User: The target is a transcriptional regulator from Burkholderiales.

Target sequence: MTHPPIPEDLRRFVLTSVPSVPFLEALLLLRADPTQQWESAMLASRLYIRERVAGQLLSDLCKAGIAQPCDPPAAHCYRYEPVSEALRERIDRLADLYGRHLVEVTHLIHSSLERQAQQFADAFRLRKDE

Starting nanobody, numbered sequentially: QVQLQESGGGLVQAGSSLRLACAATGSKFRPGTTGWYRQAPGKQRGMVAIIFTSGQKNYADSVKGRFTISRDNAKNTVYLQMNSLKPEDTATYYCHALAYSDSDTYYSSALYWGQGTQVTVSS

Computed backbone of the complex, before any changes:
Amino acid sequence: MTHPPIPEDLRRFVLTSVPSVPFLEALLLLRADPTQQWESAMLASRLYIRERVAGQLLSDLCKAGIAQPCDPPAAHCYRYEPVSEALRERIDRLADLYGRHLVEVTHLIHSSLERQAQQFADAFRLRKDE
Amino acid sequence: QVQLQESGGGLVQAGSSLRLACAATGSKFRPGTTGWYRQAPGKQRGMVAIIFTSGQKNYADSVKGRFTISRDNAKNTVYLQMNSLKPEDTATYYCHALAYSDSDTYYSSALYWGQGTQVTVSS
């Protein structure tokens, strides 16, 4: 059995910070042209998703420190600018991994989703015990 | 629902060229990252070429300089031009695409695969 190993730090990064495939695709789209300013409608058209969902993705990218508001600021306008060089380097490594091992990365993102579902079930059990 | 159909495979001699096509059907299809994987009998599927939503391209080392991926958005079709074919390129070639439904993105993204087209390269 020969799966290319996902480095442990990238695996953790995906599981803690990459909640969905559309999130990753949005991240990579913004990364491809860091000077491009993105609004919800523009991202929605490129990812074939609802504009409200695209706005959420942009907001989430900003909260994660991956995107920053446009300059000058405008509502729902963001651009690629990771808050630290360490984050930028991790994203660059993830982009390379995704371009070589798309199937493995998408499966890993699915395991994050399963983990979130398990966390919900665990929270329900905790309320019953209290 | 997105459906992907590969075409253009066949039996050719080493050194020949083939052009694979992957046509997507389904209303409002606009794929994210799309590309080609291949699988020889008894082997795992391996990436051949990928074209990102941005238009950036990536290739397996074994095909760089010989294969070219391209996309025609008007026809919802992705192509793989394969030049200087070698016997080791013999495989079933599958196209894939990421697609999103008109619903929420959290549970609706999916990686779609075609049924595959056979490429056989004889020496």

Advisor: All structures and binding effects here are predictions from modelled interfaces, not measurements.

User: The first variant puts tyrosine in place of the binder's Thr33 in CDR1 and isoleucine in place of Leu98 in CDR3. Thr33 hydrogen-bonds to target Glu25 and touches Leu102; Leu98 rests on target Val21 and Glu25. Is this a gain or a loss for binding?

Advisor: Seemingly a large loss, so the starting design remains the incumbent. No reliable pose emerges. Tyrosine may be too bulky for position 33, though neither substitution is tested alone.

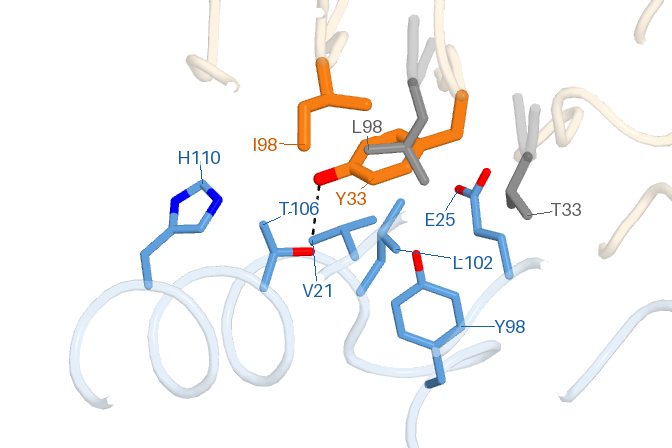
Tyrosine replaces Thr33 and isoleucine replaces Leu98 near target Val21, Glu25 and Leu102, with old side chains gray, new ones orange and target residues blue. The close-ups each come from a single predicted structure, whose polar contacts are dashed; some don't hold up in repeat predictions, and the text doesn't count them.

User: Next is glutamine in place of Thr53 in CDR2 and leucine in place of Thr105 in CDR3. Thr53 hydrogen-bonds to target Glu25 and Arg46 and touches Leu29; Thr105 has no stable partner. Is this an improvement?

Advisor: No, it is predicted to be on par, so the incumbent stays. Gln53 trades the bond to target Glu25 for another to Arg46, perhaps an even exchange, while Leu105 stays free.

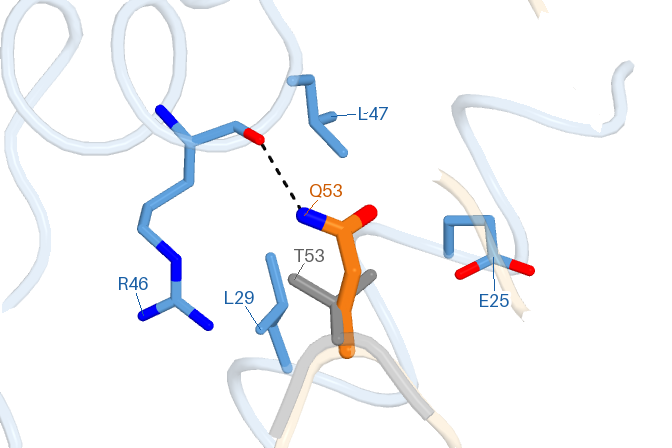
Glutamine replaces Thr53 near target Glu25, Leu29 and Arg46.

User: What happens to binding with valine in place of Lys28 in CDR1, which grazes target Tyr48, and isoleucine in place of the unengaged Ser101 in CDR3?

Advisor: It likely stays put, and neither is kept. Neither new side chain engages the target, so the added hydrophobic surface probably goes unused.

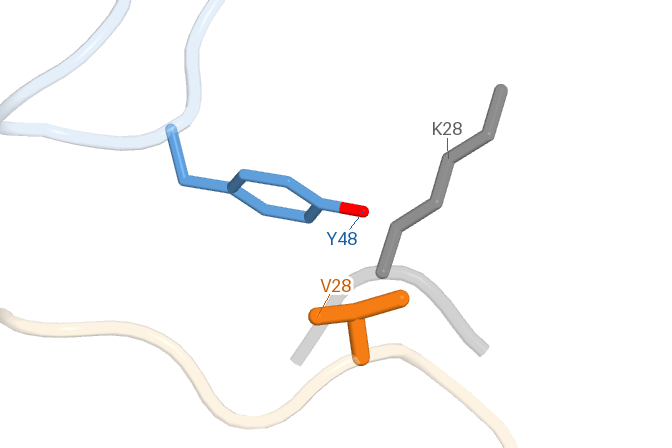
Valine replaces Lys28 near target Tyr48.

User: Consider glutamate in place of Asp102 and valine in place of Tyr107. These CDR3 residues only brush target Arg50 and Leu113, respectively. Gain or loss?

Advisor: A predicted gain, making this the incumbent. Glu102 lies against target Ile49 and forms a salt bridge with Arg50, also bonding to its backbone. Val107 settles on target Pro22 and Val53. Glutamate's longer reach and valine's compact shape may both help.

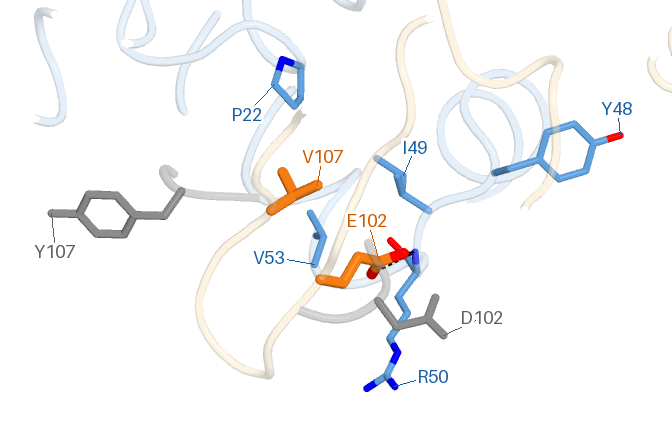
Glutamate replaces Asp102 and valine replaces Tyr107 near target Pro22, Arg50 and Val53, with the old binder overlaid on the new pose.

User: Is serine in place of Thr33, which contacts target Glu25 and Leu102, with aspartate in place of the free Thr105, an improvement?

Advisor: No, a predicted step backward. Ser33 bonds to target Glu25 through backbone and side chain, and Asp105 pairs with target Arg52. However, binder Asp104 loses its salt bridge to target Arg50, and packing on target Leu102 thins, which may outweigh those additions.

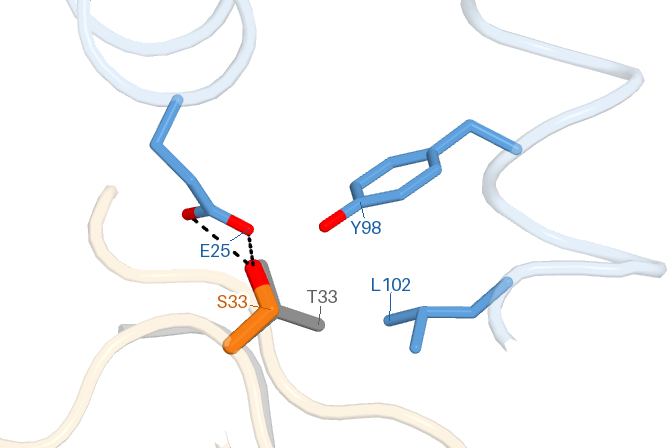
Serine replaces Thr33 near target Glu25 and Leu102.

User: What happens if those two substitutions come with valine in place of Thr53, the partner of target Glu25, Leu29 and Arg46?

Advisor: Predicted binding goes up, and all three enter the incumbent. Val53 nestles against target Leu29 and Leu47, while binder Tyr100 and Tyr37 gain hydrogen bonds to target Glu25 and Glu104, respectively. Only valine distinguishes this variant from the previous one, probably because a nonpolar side chain suits those leucines.

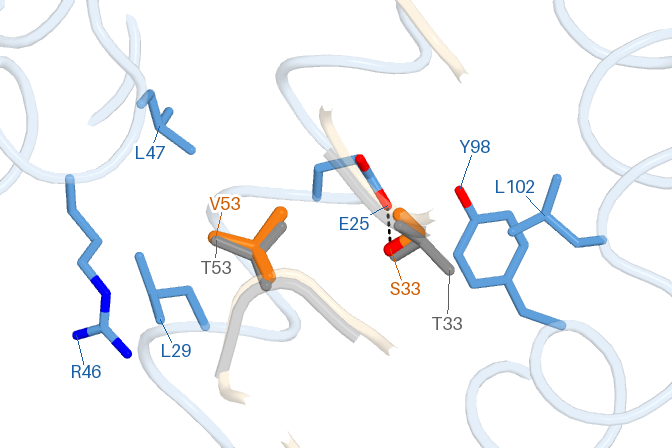
Valine replaces Thr53 and serine replaces Thr33 near target Glu25, Leu29 and Leu47.

User: Now take serine in place of Arg30, which touches target Tyr48, and alanine in place of both Ser33 and Tyr100. Both bond to target Glu25, and Tyr100 also covers target Pro22, Leu47 and Ile49. Gain or loss?

Advisor: A loss, by prediction. Ser30 and Ala100 make no lasting contact, and Ala33 keeps only the backbone bond to Glu25 while touching target Tyr98. The shorter side chains probably leave too much surface uncovered.

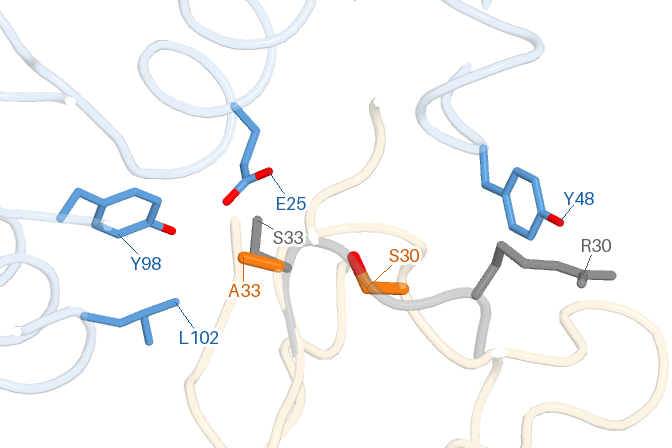
Alanine replaces Ser33 and serine replaces Arg30 near target Glu25 and Tyr48.

User: Another variant changes the same Glu25 partners, with asparagine in place of Ser33 and arginine in place of Tyr100. It also has tyrosine in place of Phe52, which lies on target Tyr98 and Gly99. Is it an improvement?

Advisor: No, a large predicted step backward. Arg100 forms a salt bridge with Glu25 but gives up the ring's packing, Asn33 turns to target Tyr98 and Leu102, and Tyr52 loses Gly99. A new charge pair apparently cannot offset those losses.

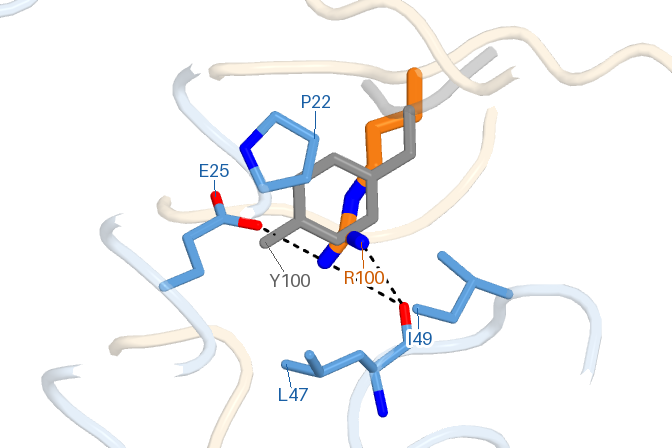
Arginine replaces Tyr100 near target Pro22, Glu25, Leu47 and Ile49.

User: What happens with tryptophan in place of that same Tyr100, alanine in place of Ser109 and phenylalanine in place of Leu111? Ser109 touches target Pro22 and bonds to His110; Leu111 meets target Val103 and Thr106.

Advisor: Predicted binding falls sharply. Trp100 loses target Ile49 and the Glu25 bond, Ala109 loses the His110 bonds, and Phe111 shifts to target His107 and His110. Larger rings seem a poor exchange for these hydrogen bonds.

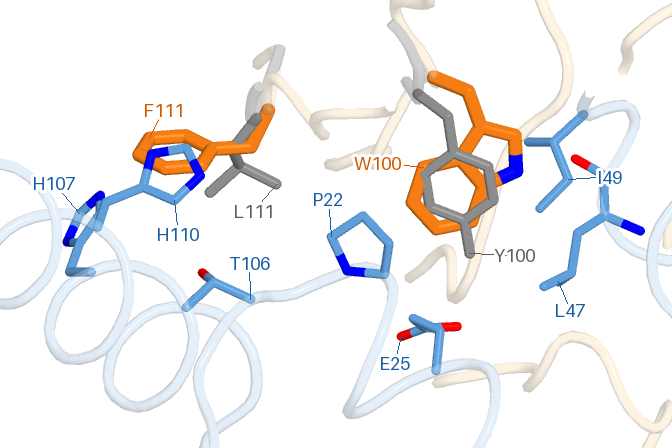
Tryptophan replaces Tyr100 and phenylalanine replaces Leu111 near target Glu25, Ile49 and His110.

User: Consider aspartate in place of Leu98, which rests on target Val21 and Glu25, and lysine in place of Ser109, the partner of target Pro22 and His110. Gain or loss?

Advisor: A large predicted loss. Asp98 bonds to target Tyr98 and Thr106 but sits close to Glu25, where like charges probably repel. Lys109 keeps only the backbone bond of the two to His110.

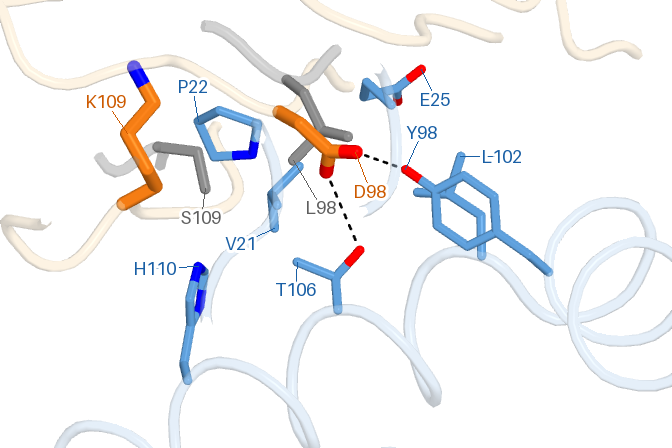
Aspartate replaces Leu98 and lysine replaces Ser109 near target Val21, Glu25 and His110.

User: In CDR2, Ile50 touches target Gly99 and Leu102, and Phe52 touches target Tyr98 and Gly99. Is tyrosine in place of Ile50, with leucine in place of Phe52, an improvement?

Advisor: No, it is modelled as a step backward. Tyr50 adds target Arg100, but binder Met47 loses that contact, and Leu52 keeps only Tyr98. The ring at position 50 may displace its neighbours.

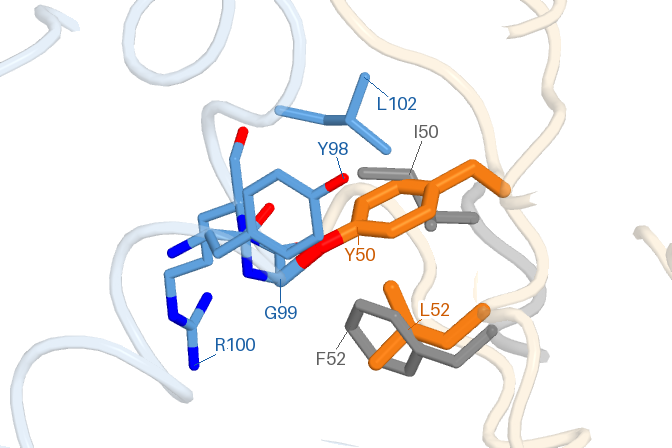
Tyrosine replaces Ile50 and leucine replaces Phe52 near target Tyr98, Gly99 and Arg100.

User: What happens with valine in place of Ser54, phenylalanine in place of Val107 and tyrosine in place of Ser108? The serines only skim the target, while Val107 sits on target Pro22, Val53 and Leu57.

Advisor: Binding is expected to drop steeply. Val54 touches target Leu29, Phe107 adds target Ser20, and Tyr108 finds no partner. Packing on target Glu25 diminishes elsewhere, so the added bulk may unsettle CDR3.

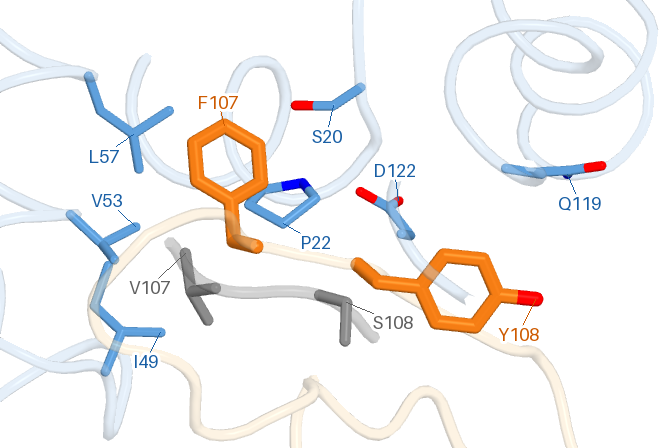
Phenylalanine replaces Val107 and tyrosine replaces Ser108 near target Ser20, Pro22 and Val53.

User: Next come methionine in place of Ser33, alanine in place of Ser109 and histidine in place of Leu111. The serines bond to target Glu25 and His110, and the leucine meets target Val103 and Thr106. Gain or loss?

Advisor: Seemingly a heavy loss. No dependable pose is predicted, so contacts cannot explain it, though removing two bonding hydroxyls may contribute.

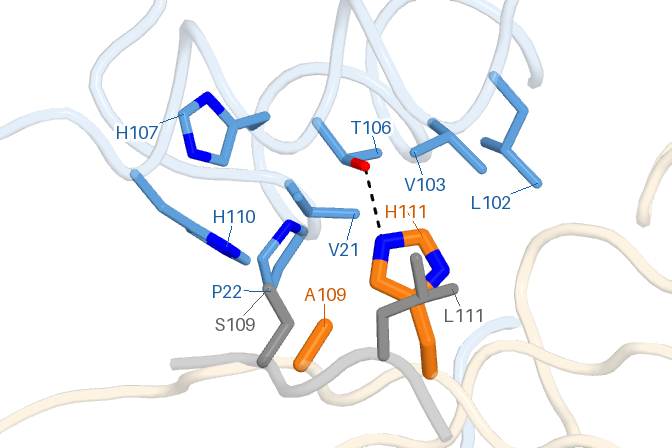
Histidine replaces Leu111 and alanine replaces Ser109 near target Val103, Thr106 and His110.

User: Take threonine in place of Ile50, serine in place of Asn58 and tryptophan in place of Asp105. Ile50 touches target Gly99 and Leu102, Asn58 bonds to Gly99's backbone, and Asp105 pairs with target Arg52. Is this an improvement?

Advisor: No, it is computed to be on par, and the incumbent stands. Thr50 now bonds to Gly99's backbone, perhaps compensating for Ser58, which merely touches it. Trp105 has no partner, suggesting that the Arg52 salt bridge is dispensable.

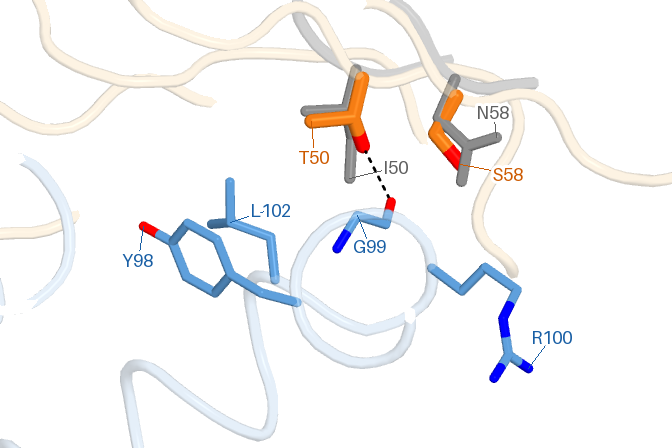
Threonine replaces Ile50 and serine replaces Asn58 near target Gly99 and Leu102.

User: What happens with leucine in place of Phe52, threonine in place of Ser54 and isoleucine in place of Leu98? Phe52 lies on target Tyr98 and Gly99, Ser54 grazes target Leu29, Ala32 and Arg46, and Leu98 meets target Val21 and Glu25.

Advisor: Predicted binding rises, and this becomes the incumbent. Leu52 keeps both partners, Thr54 fits against target Leu28, Leu29 and Ala32, and Ile98 spans target Val21, Leu102 and Thr106. The beta-branched side chains may fit these helices more snugly, although no substitution is isolated.

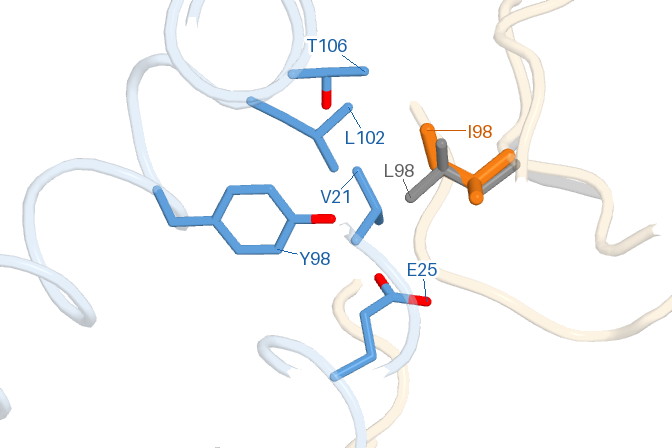
Isoleucine replaces Leu98 near target Val21, Leu102 and Thr106.

User: Now consider lysine in place of Ser33, valine in place of that Thr54 and alanine in place of Ser103. Ser33 contacts target Glu25 and Tyr98, and Ser103 brushes target Arg50. Gain or loss?

Advisor: A predicted loss. Lys33 touches Glu25 without a hydrogen bond or salt bridge, and Val54 loses target Leu28. Ala103's backbone bond to Arg50 apparently cannot compensate.

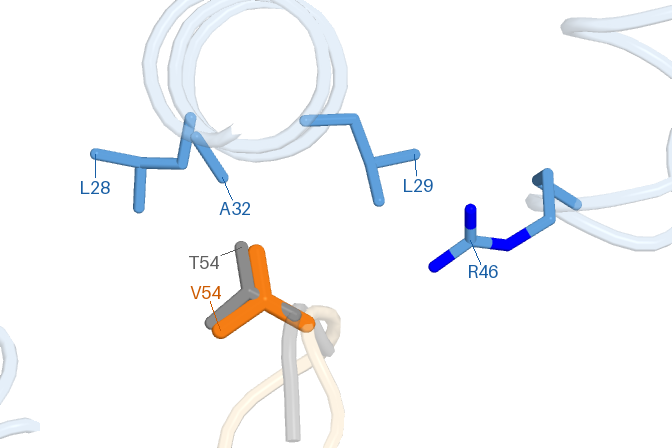
Valine replaces Thr54 near target Leu28, Leu29 and Ala32.

User: Arg30 leans on target Tyr48, and Ser109 holds target Pro22 and His110. Is glutamine in place of Arg30, with arginine in place of Ser109, an improvement?

Advisor: No, a modelled step backward. Gln30 keeps Tyr48, but Arg109 abandons both partners for target Leu47, and binder Tyr100 and Glu102 lose contacts. The long arginine probably disturbs the loop.

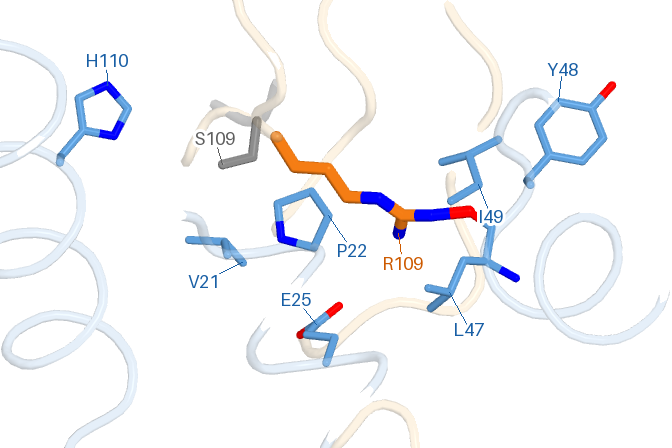
Arginine replaces Ser109 near target Pro22, Leu47 and His110.

User: What happens with threonine in place of that same Ser109 and tryptophan in place of Tyr106, which skims target Val53?

Advisor: Predicted binding goes down. Trp106 has no stable contact, and Thr109 moves to target Val21, losing the His110 bonds. Even one extra methyl group may be awkward here.

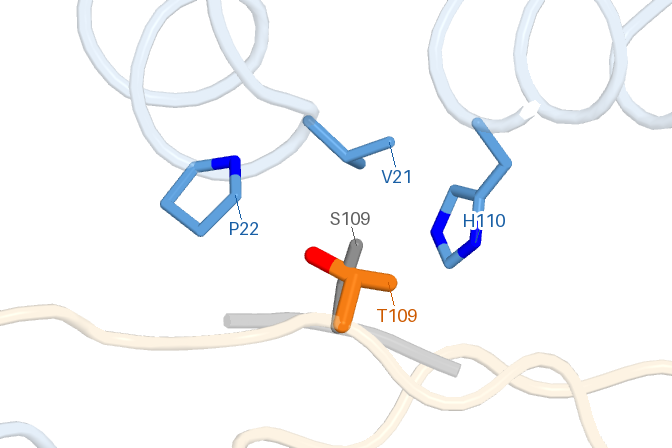
Threonine replaces Ser109 near target Val21, Pro22 and His110.

User: Which design is best overall?

Advisor: The incumbent, predicted to bind far better than the start. It carries Ser33, Leu52, Val53, Thr54, Ile98, Glu102, Asp105 and Val107.

Final sequence: QVQLQESGGGLVQAGSSLRLACAATGSKFRPGSTGWYRQAPGKQRGMVAIILVTGQKNYADSVKGRFTISRDNAKNTVYLQMNSLKPEDTATYYCHAIAYSESDDYVSSALYWGQGTQVTVSS

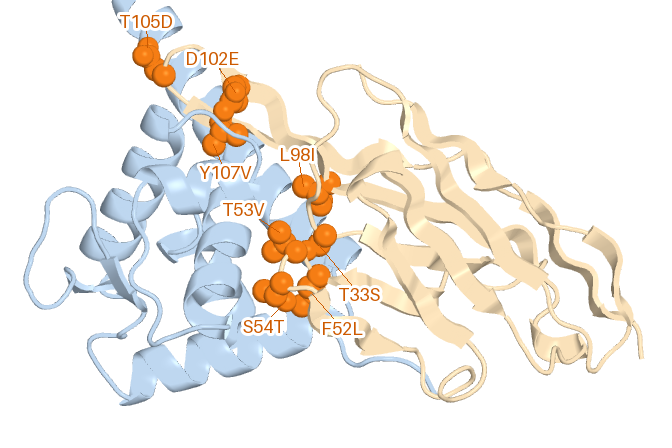
The final complex shows the target in pale blue and the binder in pale orange, with substituted side chains as orange spheres.

User: What does this target want from a binder?

Advisor: The predictions favor compact side chains against its helices: Val53 and Thr54 around target Leu29, Ile98 between target Val21 and Leu102, and Val107 on target Pro22. Among these, only the effect of binder Val53 is isolated. They also favor well-placed polar groups: Ser33 and Tyr100 for target Glu25, Ser109 for target His110, and Glu102 for target Arg50. Tyr100's ring covers the nonpolar patch beside Glu25, while framework Tyr37 and Trp113 cover target Val103.

They disfavor variants with bulk at binder positions 33 or 109, an acid at 98, large rings at 50 or 107, or a replacement for Tyr100.